# Fitting a minibinder to a CBS domain-containing protein

Let us begin with an arginine. It sat on a helix of our target, a CBS domain-containing protein, beside a patch of leucines and valines, offering both a greasy stem to lean on and a charged tip to pair with. Facing it was a 70-residue minibinder with four helices.

The target sequence: MIAKEFEDYLLQHEETFLTPGENLAVMIDTHNVDHAILLLSQMTYSRVPVVTADKKFVGTISLTDIMSYRMRHDLPEEEFMMTDIVHMTKMDDLTVGLDYTVSDVLHKLVDESFLPVVGEDQHFYGIITRKSILKAVNSLLHGFSKKYEIRKK

The starting binder: SEMEALLAVLRAYREEEGPDDPGAQLRILIAERLIERGVGFFDDDYDDARDEVVREPEVRALYDEWVRRR

Modelled complex:
Amino acid sequence: MIAKEFEDYLLQHEETFLTPGENLAVMIDTHNVDHAILLLSQMTYSRVPVVTADKKFVGTISLTDIMSYRMRHDLPEEEFMMTDIVHMTKMDDLTVGLDYTVSDVLHKLVDESFLPVVGEDQHFYGIITRKSILKAVNSLLHGFSKKYEIRKK
Amino acid sequence: SEMEALLAVLRAYREEEGPDDPGAQLRILIAERLIERGVGFFDDDYDDARDEVVREPEVRALYDEWVRRR
């Protein structure tokens, strides 16, 4: 059973789950493999959102997706590097709408590390991550660290 | 239920994505165990419940690892 305070806190901070798209590394579907490899190699995330130039959600991509495409398509290196990433973008991701609930988000995040937030006409608003759930309860975790240091004495 | 989903999400984060730092792992694990016990962070018995959780074998093992690495 979740304590009442925990439940109330999560409900009050539901809107803070979203990491807005402008705060993310996001790729455009017509950018090429060369650009995608460079960006992905500099990131802490293994997967990033892919959108159209007008911010419609297409899917997600990882270095693994890019290398799998290379293995399946025996292209010359230069031709491979110039290939648009839409051809290797994963398009079956679970998503949520702007009207998402805590329940829906939590159940989907059991098996997914993040959820794209997609609205009307496939407009991409951002993502919700497992980490953002933890951050929503961060103040509750803070008290442990201070108490533990005191008791070590 | 939402409780079960919350615990599963926190566990998945700790095990799959969370920092490889024993201190961070310990903090998340303790939160999991308090949630399992239904103890609110503002309850009068919170400090006693947290101390009991820290004595649990799995939690204690991670605590000992954290101390060893500091």

Every structure and outcome here came from a model's prediction, and none from an experiment.

That arginine was the target's R130. The binder's first helix touched it through V9, A12, Y13 and E16, while binder loop residues F41 and F42 rested near target L140. Each candidate was compared with its parent, the best design up to that point.

## V9→T + R50→F

The predicted effect of V9→T + R50→F on binding was strongly unfavorable, and the candidate had no reliable pose. Binder V9 had nestled among target L106, L109, V110, R130 and I133. Threonine plausibly put a hydroxyl where that hydrophobic pocket could not satisfy it, although helix 3 had also changed, losing R50 near target K147.

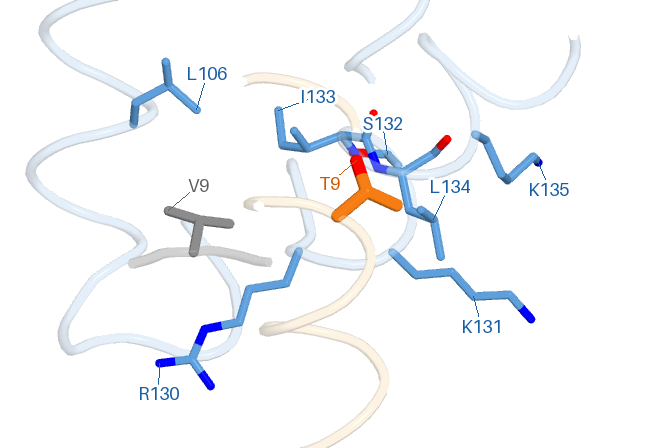
V9→T laid onto the parent's pose near target L106, R130, I133 and L134, with the old side chain gray, the new one orange and target residues blue. Only one of the repeated predictions is pictured each time, with dashes for its possible hydrogen bonds; the text follows the consensus of the predictions, so the two can differ.

## E16→D + I28→V

Introduced into the binder, E16→D + I28→V gave a severely compromised predicted affinity, with no dependable placement. Binder E16 had formed a salt bridge with target R130, and I28, in helix 2, had touched target L134. Each substitution removed one carbon, so either side chain may have fallen short of its partner.

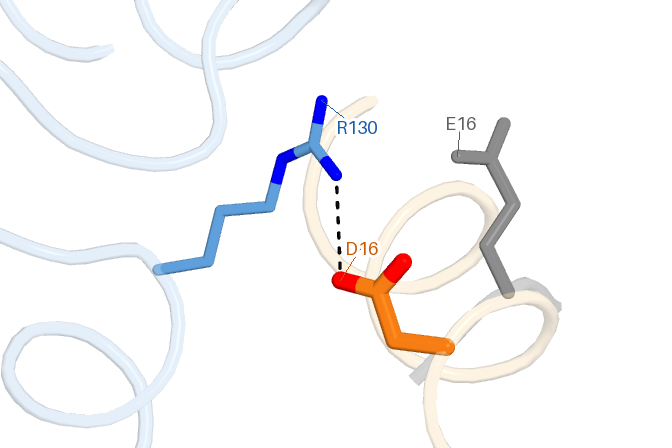
E16→D beside target R130.

## E17→Q + F41→W

For modelled binding, E17→Q + F41→W was very harmful, leaving the pose uncertain. Binder E17 had made no lasting contact, whereas F41 had lain against target F6, L140 and L141. Tryptophan may have been too bulky there, but the lost charge at 17 could not be excluded.

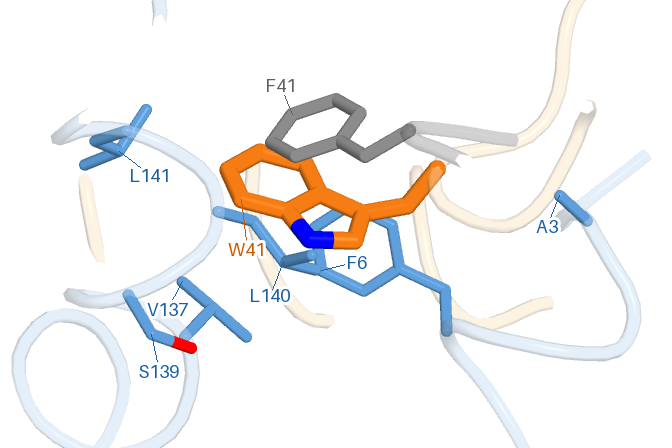
F41→W laid onto the parent's pose near target F6, V137, L140 and L141.

## E17→D + Y46→R

With E17→D + Y46→R, computed affinity went down, and no convincing pose emerged. Binder Y46, in helix 3, had only grazed target L140, and E17 had no regular partner. Arginine would be an awkward neighbor for leucine, but such sparse contacts explained little.

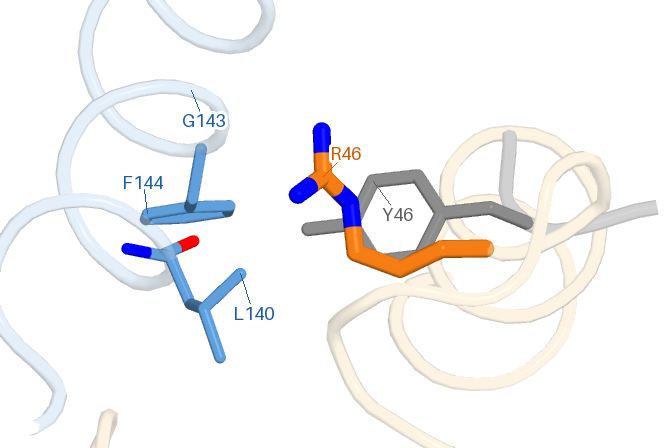
Y46→R laid onto the parent's pose near target L140, G143 and F144.

## R50→D + R55→Y

The R50→D + R55→Y change seemed to hurt predicted binding. These helix 3 arginines had sat near the target's positive K147 and R151, respectively, so we might have expected relief from repulsion. Instead the binder found no reliable placement, a result the old contacts did not explain.

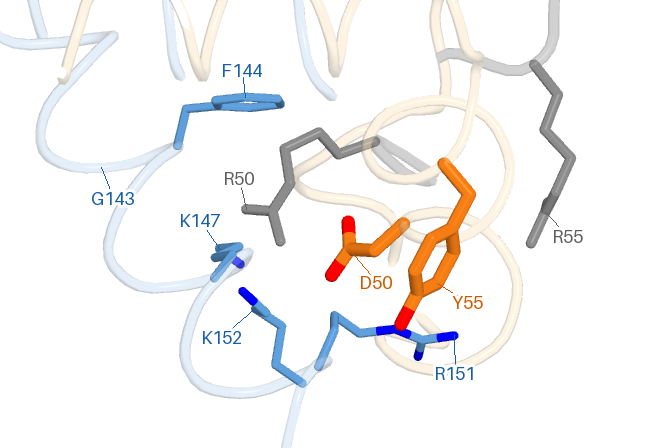
R50→D + R55→Y near target F144, K147 and R151.

## R27→V + D44→E

Now consider R27→V + D44→E, which improved predicted binding. In helix 2, R27 had merely brushed target L141, while V27 settled against target L134, N138 and L141. The pose shifted, and binder I30 also reached L141. Loop position 44 made no steady contact either way, so a better hydrophobic fit at 27 was the likelier explanation. Both substitutions went into the new parent.

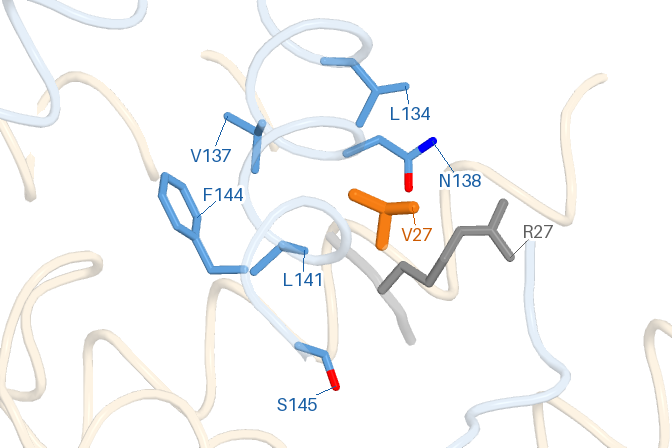
R27→V among target L134, V137, N138 and L141.

## R50→T + R60→Y

The computed effect of R50→T + R60→Y on binding was sharply unfavorable, with no trustworthy pose. Binder R50 had skimmed target L141, S145 and I150, and R60, in helix 4, had skimmed target R151. Those light contacts did not account for so large a loss.

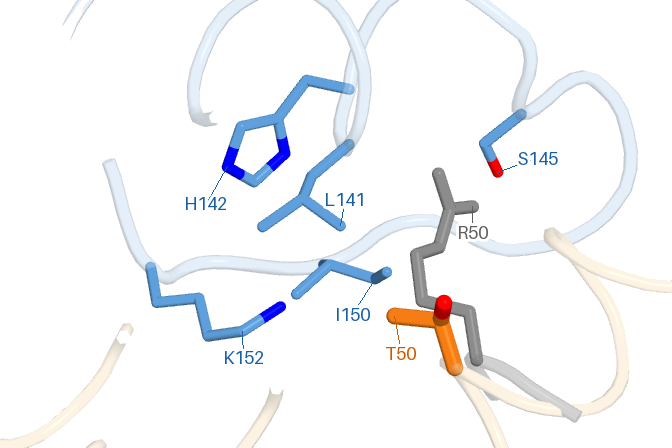
R50→T laid onto the parent's pose near target L141, S145 and I150.

## G23→D + D48→Q

Once in the binder, G23→D + D48→Q improved the expected affinity. Glycine 23 in helix 2 had offered no steady contact, but aspartate touched target L134 and N138 and hydrogen-bonded to the latter, whose amide suits a carboxylate. Position 48 stayed out of the interface.

Elsewhere, binder E17 gained a salt bridge with target R130 and binder W66 met target L141 and H142, while binder A5 left target L106. The gain may thus have been spread across the interface. This candidate became the parent.

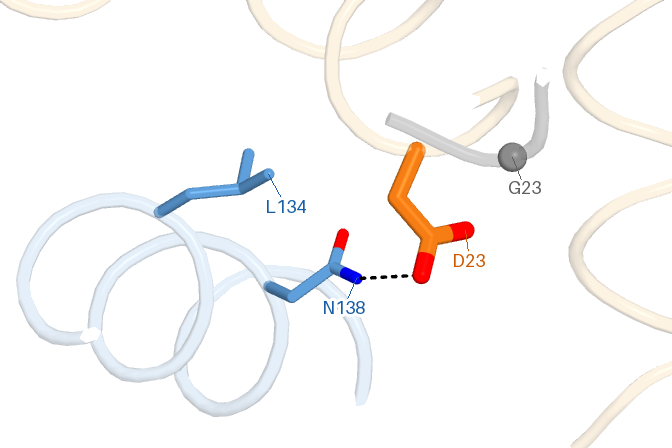
G23→D beside target L134 and N138.

## D23→E + R70→Y

For predicted binding, D23→E + R70→Y was harmful. Binder E23 kept the hydrogen bond to target N138 and even added a salt bridge with target K135. At the binder's tail, however, R70 had hydrogen-bonded to target H142, and tyrosine held no contact. Binder W66 also lost target L141, though V27 picked it up. Loosening the tail perhaps cost more than the new salt bridge returned.

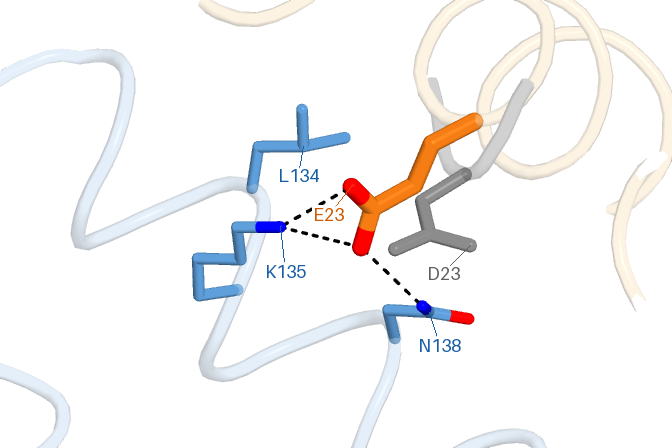
D23→E near target L134, K135 and N138.

## F41→L + D47→E + D51→M

Modelled affinity fell with F41→L + D47→E + D51→M. Binder F41 had covered target F6, V137, L140 and L141, and leucine held none of them. In helix 3, E47 reached target F144, and M51 lightly touched target Y148 and R151.

The pose moved, bringing binder V27 and R50 onto target L141 but costing helix 1 its contacts with target I2 and F6 and its salt bridge from E17 to target R130. Losing the aromatic ring was a plausible cause, though not an isolated one.

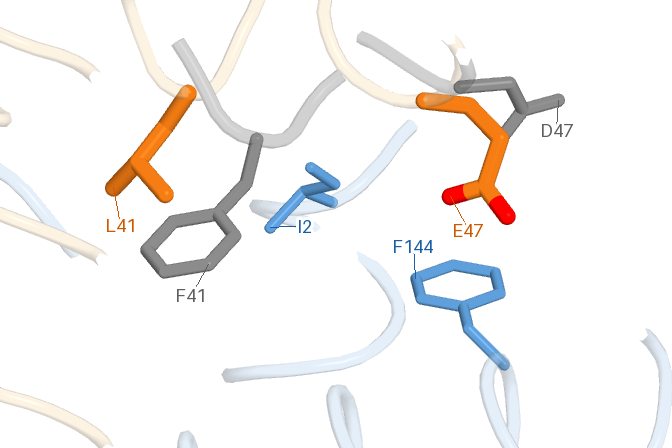
F41→L + D47→E near target I2 and F144, with the old binder laid onto the new pose.

## E2→R + F41→K + R50→A

The E2→R + F41→K + R50→A change appeared to hurt predicted binding badly. Binder position 2 traded packing against target M1, I2 and S103 for a salt bridge with target E7. Lysine at 41 abandoned the hydrophobic patch, which would poorly accommodate a charge.

In the shifted pose, binder A50 and V54 met target F144, but E17 lost its salt bridge and F42 left target A3 and E5. The new contacts apparently could not replace the old.

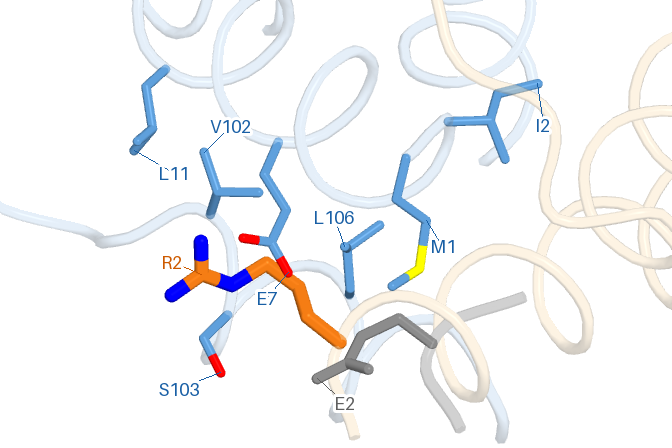
E2→R near target M1, I2, E7 and S103.

## A12→V + A24→L

Take A12→V + A24→L, which greatly worsened modelled binding and left no credible pose. Binder A12 had lain against target R130, and A24 against target L134. Alanine lets helices approach closely, so either larger side chain may have wedged the surfaces apart.

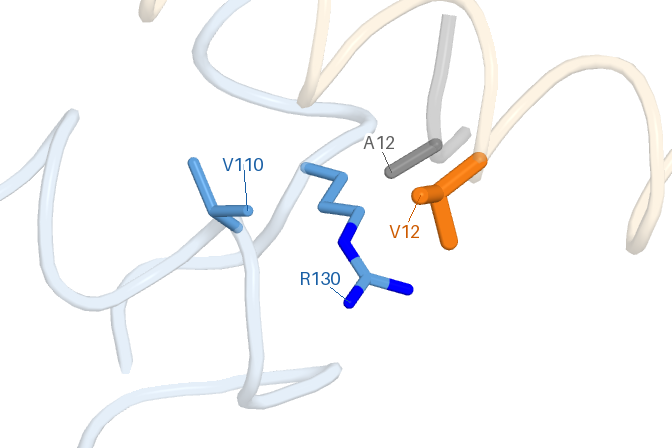
A12→V beside target V110 and R130.

## E17→R + W66→F

The expected effect of E17→R + W66→F on binding was strongly unfavorable. Binder position 17 gave up its salt bridge with target R130, and the arginine hydrogen-bonded to target Y45 instead. In helix 4, F66 retained target L141 and H142 but lost the hydrogen bond to target N138, since phenylalanine lacks tryptophan's ring NH.

Binder D23 also lost its bond to N138 and its contact with target L134, and F41 left target F6. Two polar anchors had weakened together, so their shares could not be separated.

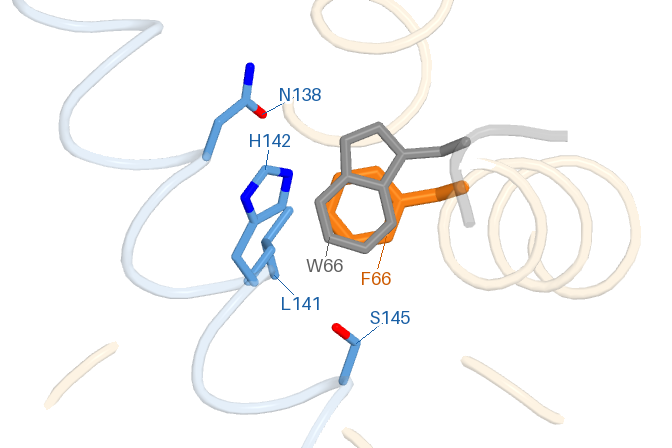
W66→F near target N138, L141, H142 and S145.

## Y13→W + F41→L

Placed in the binder, Y13→W + F41→L severely compromised computed affinity, and the pose became unreliable. Binder Y13 had spanned target R130, K131 and L134, where a larger ring may not have fitted. Leucine at 41 again removed the ring from the patch around target V137, and again had company that could share the blame.

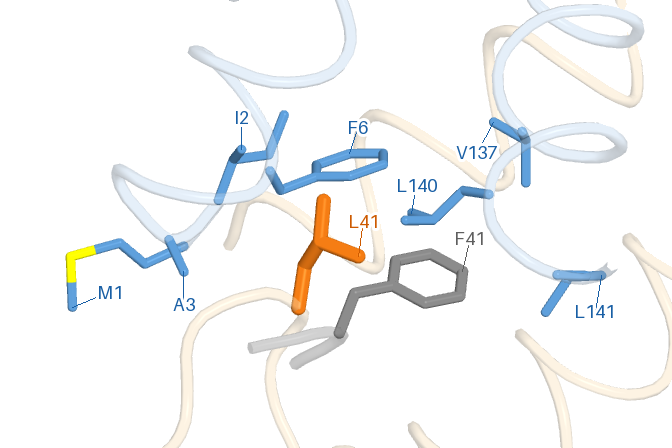
F41→L laid onto the parent's pose near target F6, V137, L140 and L141.

## V27→L + R50→F + D51→M

For modelled binding, V27→L + R50→F + D51→M was beneficial. Binder position 27 moved from target L134 and V137 to V137 and N138. Where R50 had grazed target F144 and S145, phenylalanine rested against L141 and F144, and M51 reached target Y148, which aspartate had not. Helix 3 now offered hydrophobic side chains to a hydrophobic surface, a likely source of the gain.

Binder A5 regained target L106, D47 met target F144, and R70 hydrogen-bonded to target N138. Meanwhile binder D23 left target L134, and F41 left target F6 and L140.

All three substitutions entered the parent. We had seen R50→F lose alongside V9→T, which now cast more suspicion on the threonine, although the parents differed.

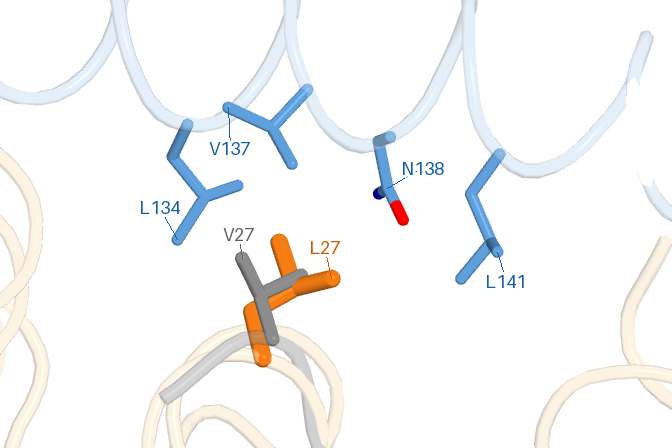
V27→L among target L134, V137, N138 and L141.

## L10→I + E16→K

Predicted affinity dropped steeply with L10→I + E16→K, and no firm pose remained. Binder L10 had touched target L134, and isoleucine branched differently there. Lysine at 16 replaced the salt bridge partner of target R130 with a like charge, the more obvious suspect.

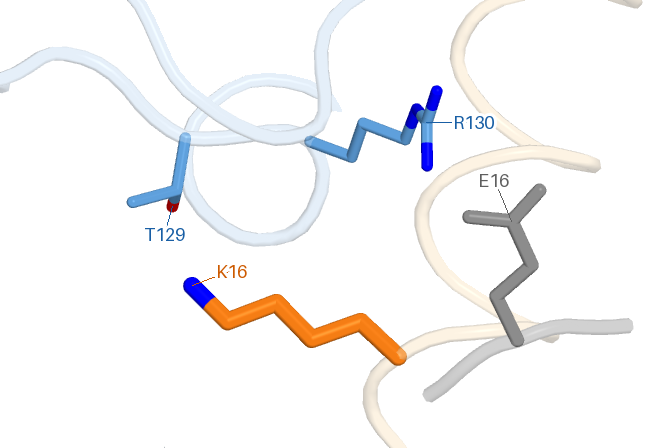
E16→K laid onto the parent's pose near target T129 and R130.

## V54→I + V67→E

The V54→I + V67→E change seemed to do little to predicted binding. Neither binder valine had held a steady contact. I54 reached target Y148, and E67 hydrogen-bonded to target S145 but sat near the target's negative E149. Binder L27 gained target L134, while D23 lost its bond to target N138. Gains and losses may have cancelled, and the parent was kept.

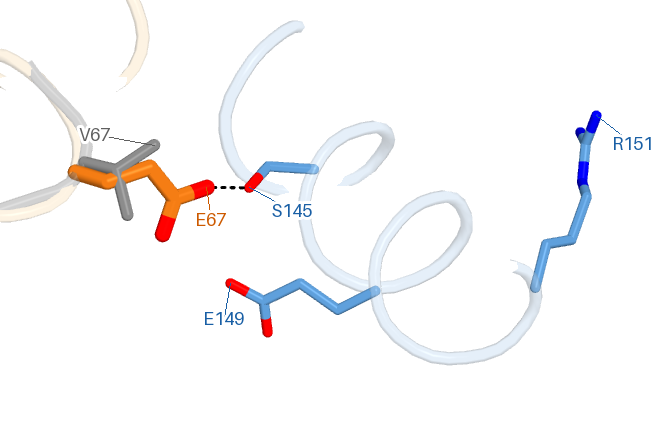
V67→E near target S145, E149 and R151.

## L10→N + Y13→R + E44→D

Consider L10→N + Y13→R + E44→D, which made expected binding far worse and gave no secure pose. Binder L10 and Y13 had both covered target L134. Asparagine offered it a polar neighbor, while arginine brought positive charge toward target R130 and K131. Either seemed a likelier cause than position 44, which had made no steady contact.

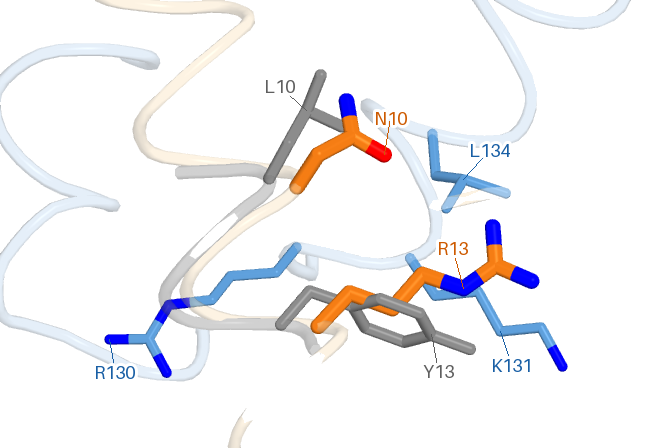
L10→N + Y13→R laid onto the parent's pose near target R130, K131 and L134.

## What the target wanted

The best design carried G23→D + R27→L + D44→E + D48→Q + R50→F + D51→M. Its predicted binding was far better than the starting binder's, and its modelled interface was confident.

The final binder: SEMEALLAVLRAYREEEGPDDPDAQLLILIAERLIERGVGFFDEDYDQAFMEVVREPEVRALYDEWVRRR

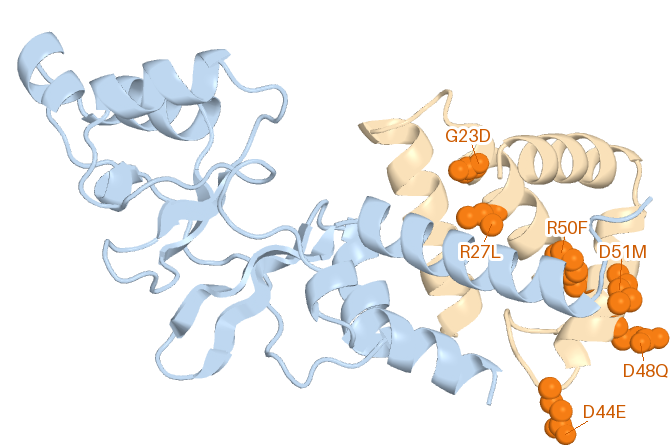
The final complex, with the target pale blue, the binder pale orange and side chains that differ from the start as orange spheres.

Because substitutions always came in groups, our lessons about single positions remained inferences. The predictions favored keeping the binder's first helix intact: hydrophobic L6, V9 and L10 against the target surface from L106 to L134, a small A12, aromatic Y13, and glutamates at 16 and 17 for target R130.

Farther along, they favored a nonpolar side chain at binder position 27, with D23, W66 and R70 hydrogen-bonding to target N138. Binder F50 and M51 suited the hydrophobic stretch of target L141, F144 and Y148. Every candidate that replaced binder F41 fared worse, although that ring finally touched only target V137, with binder F42 covering target L140.

The predictions argued against positive charge facing target R130, polar groups at binder positions 9 and 10, and extra bulk at 12, 13 and 24. Above all, they favored extending hydrophobic contact while preserving the polar anchors at target R130 and N138.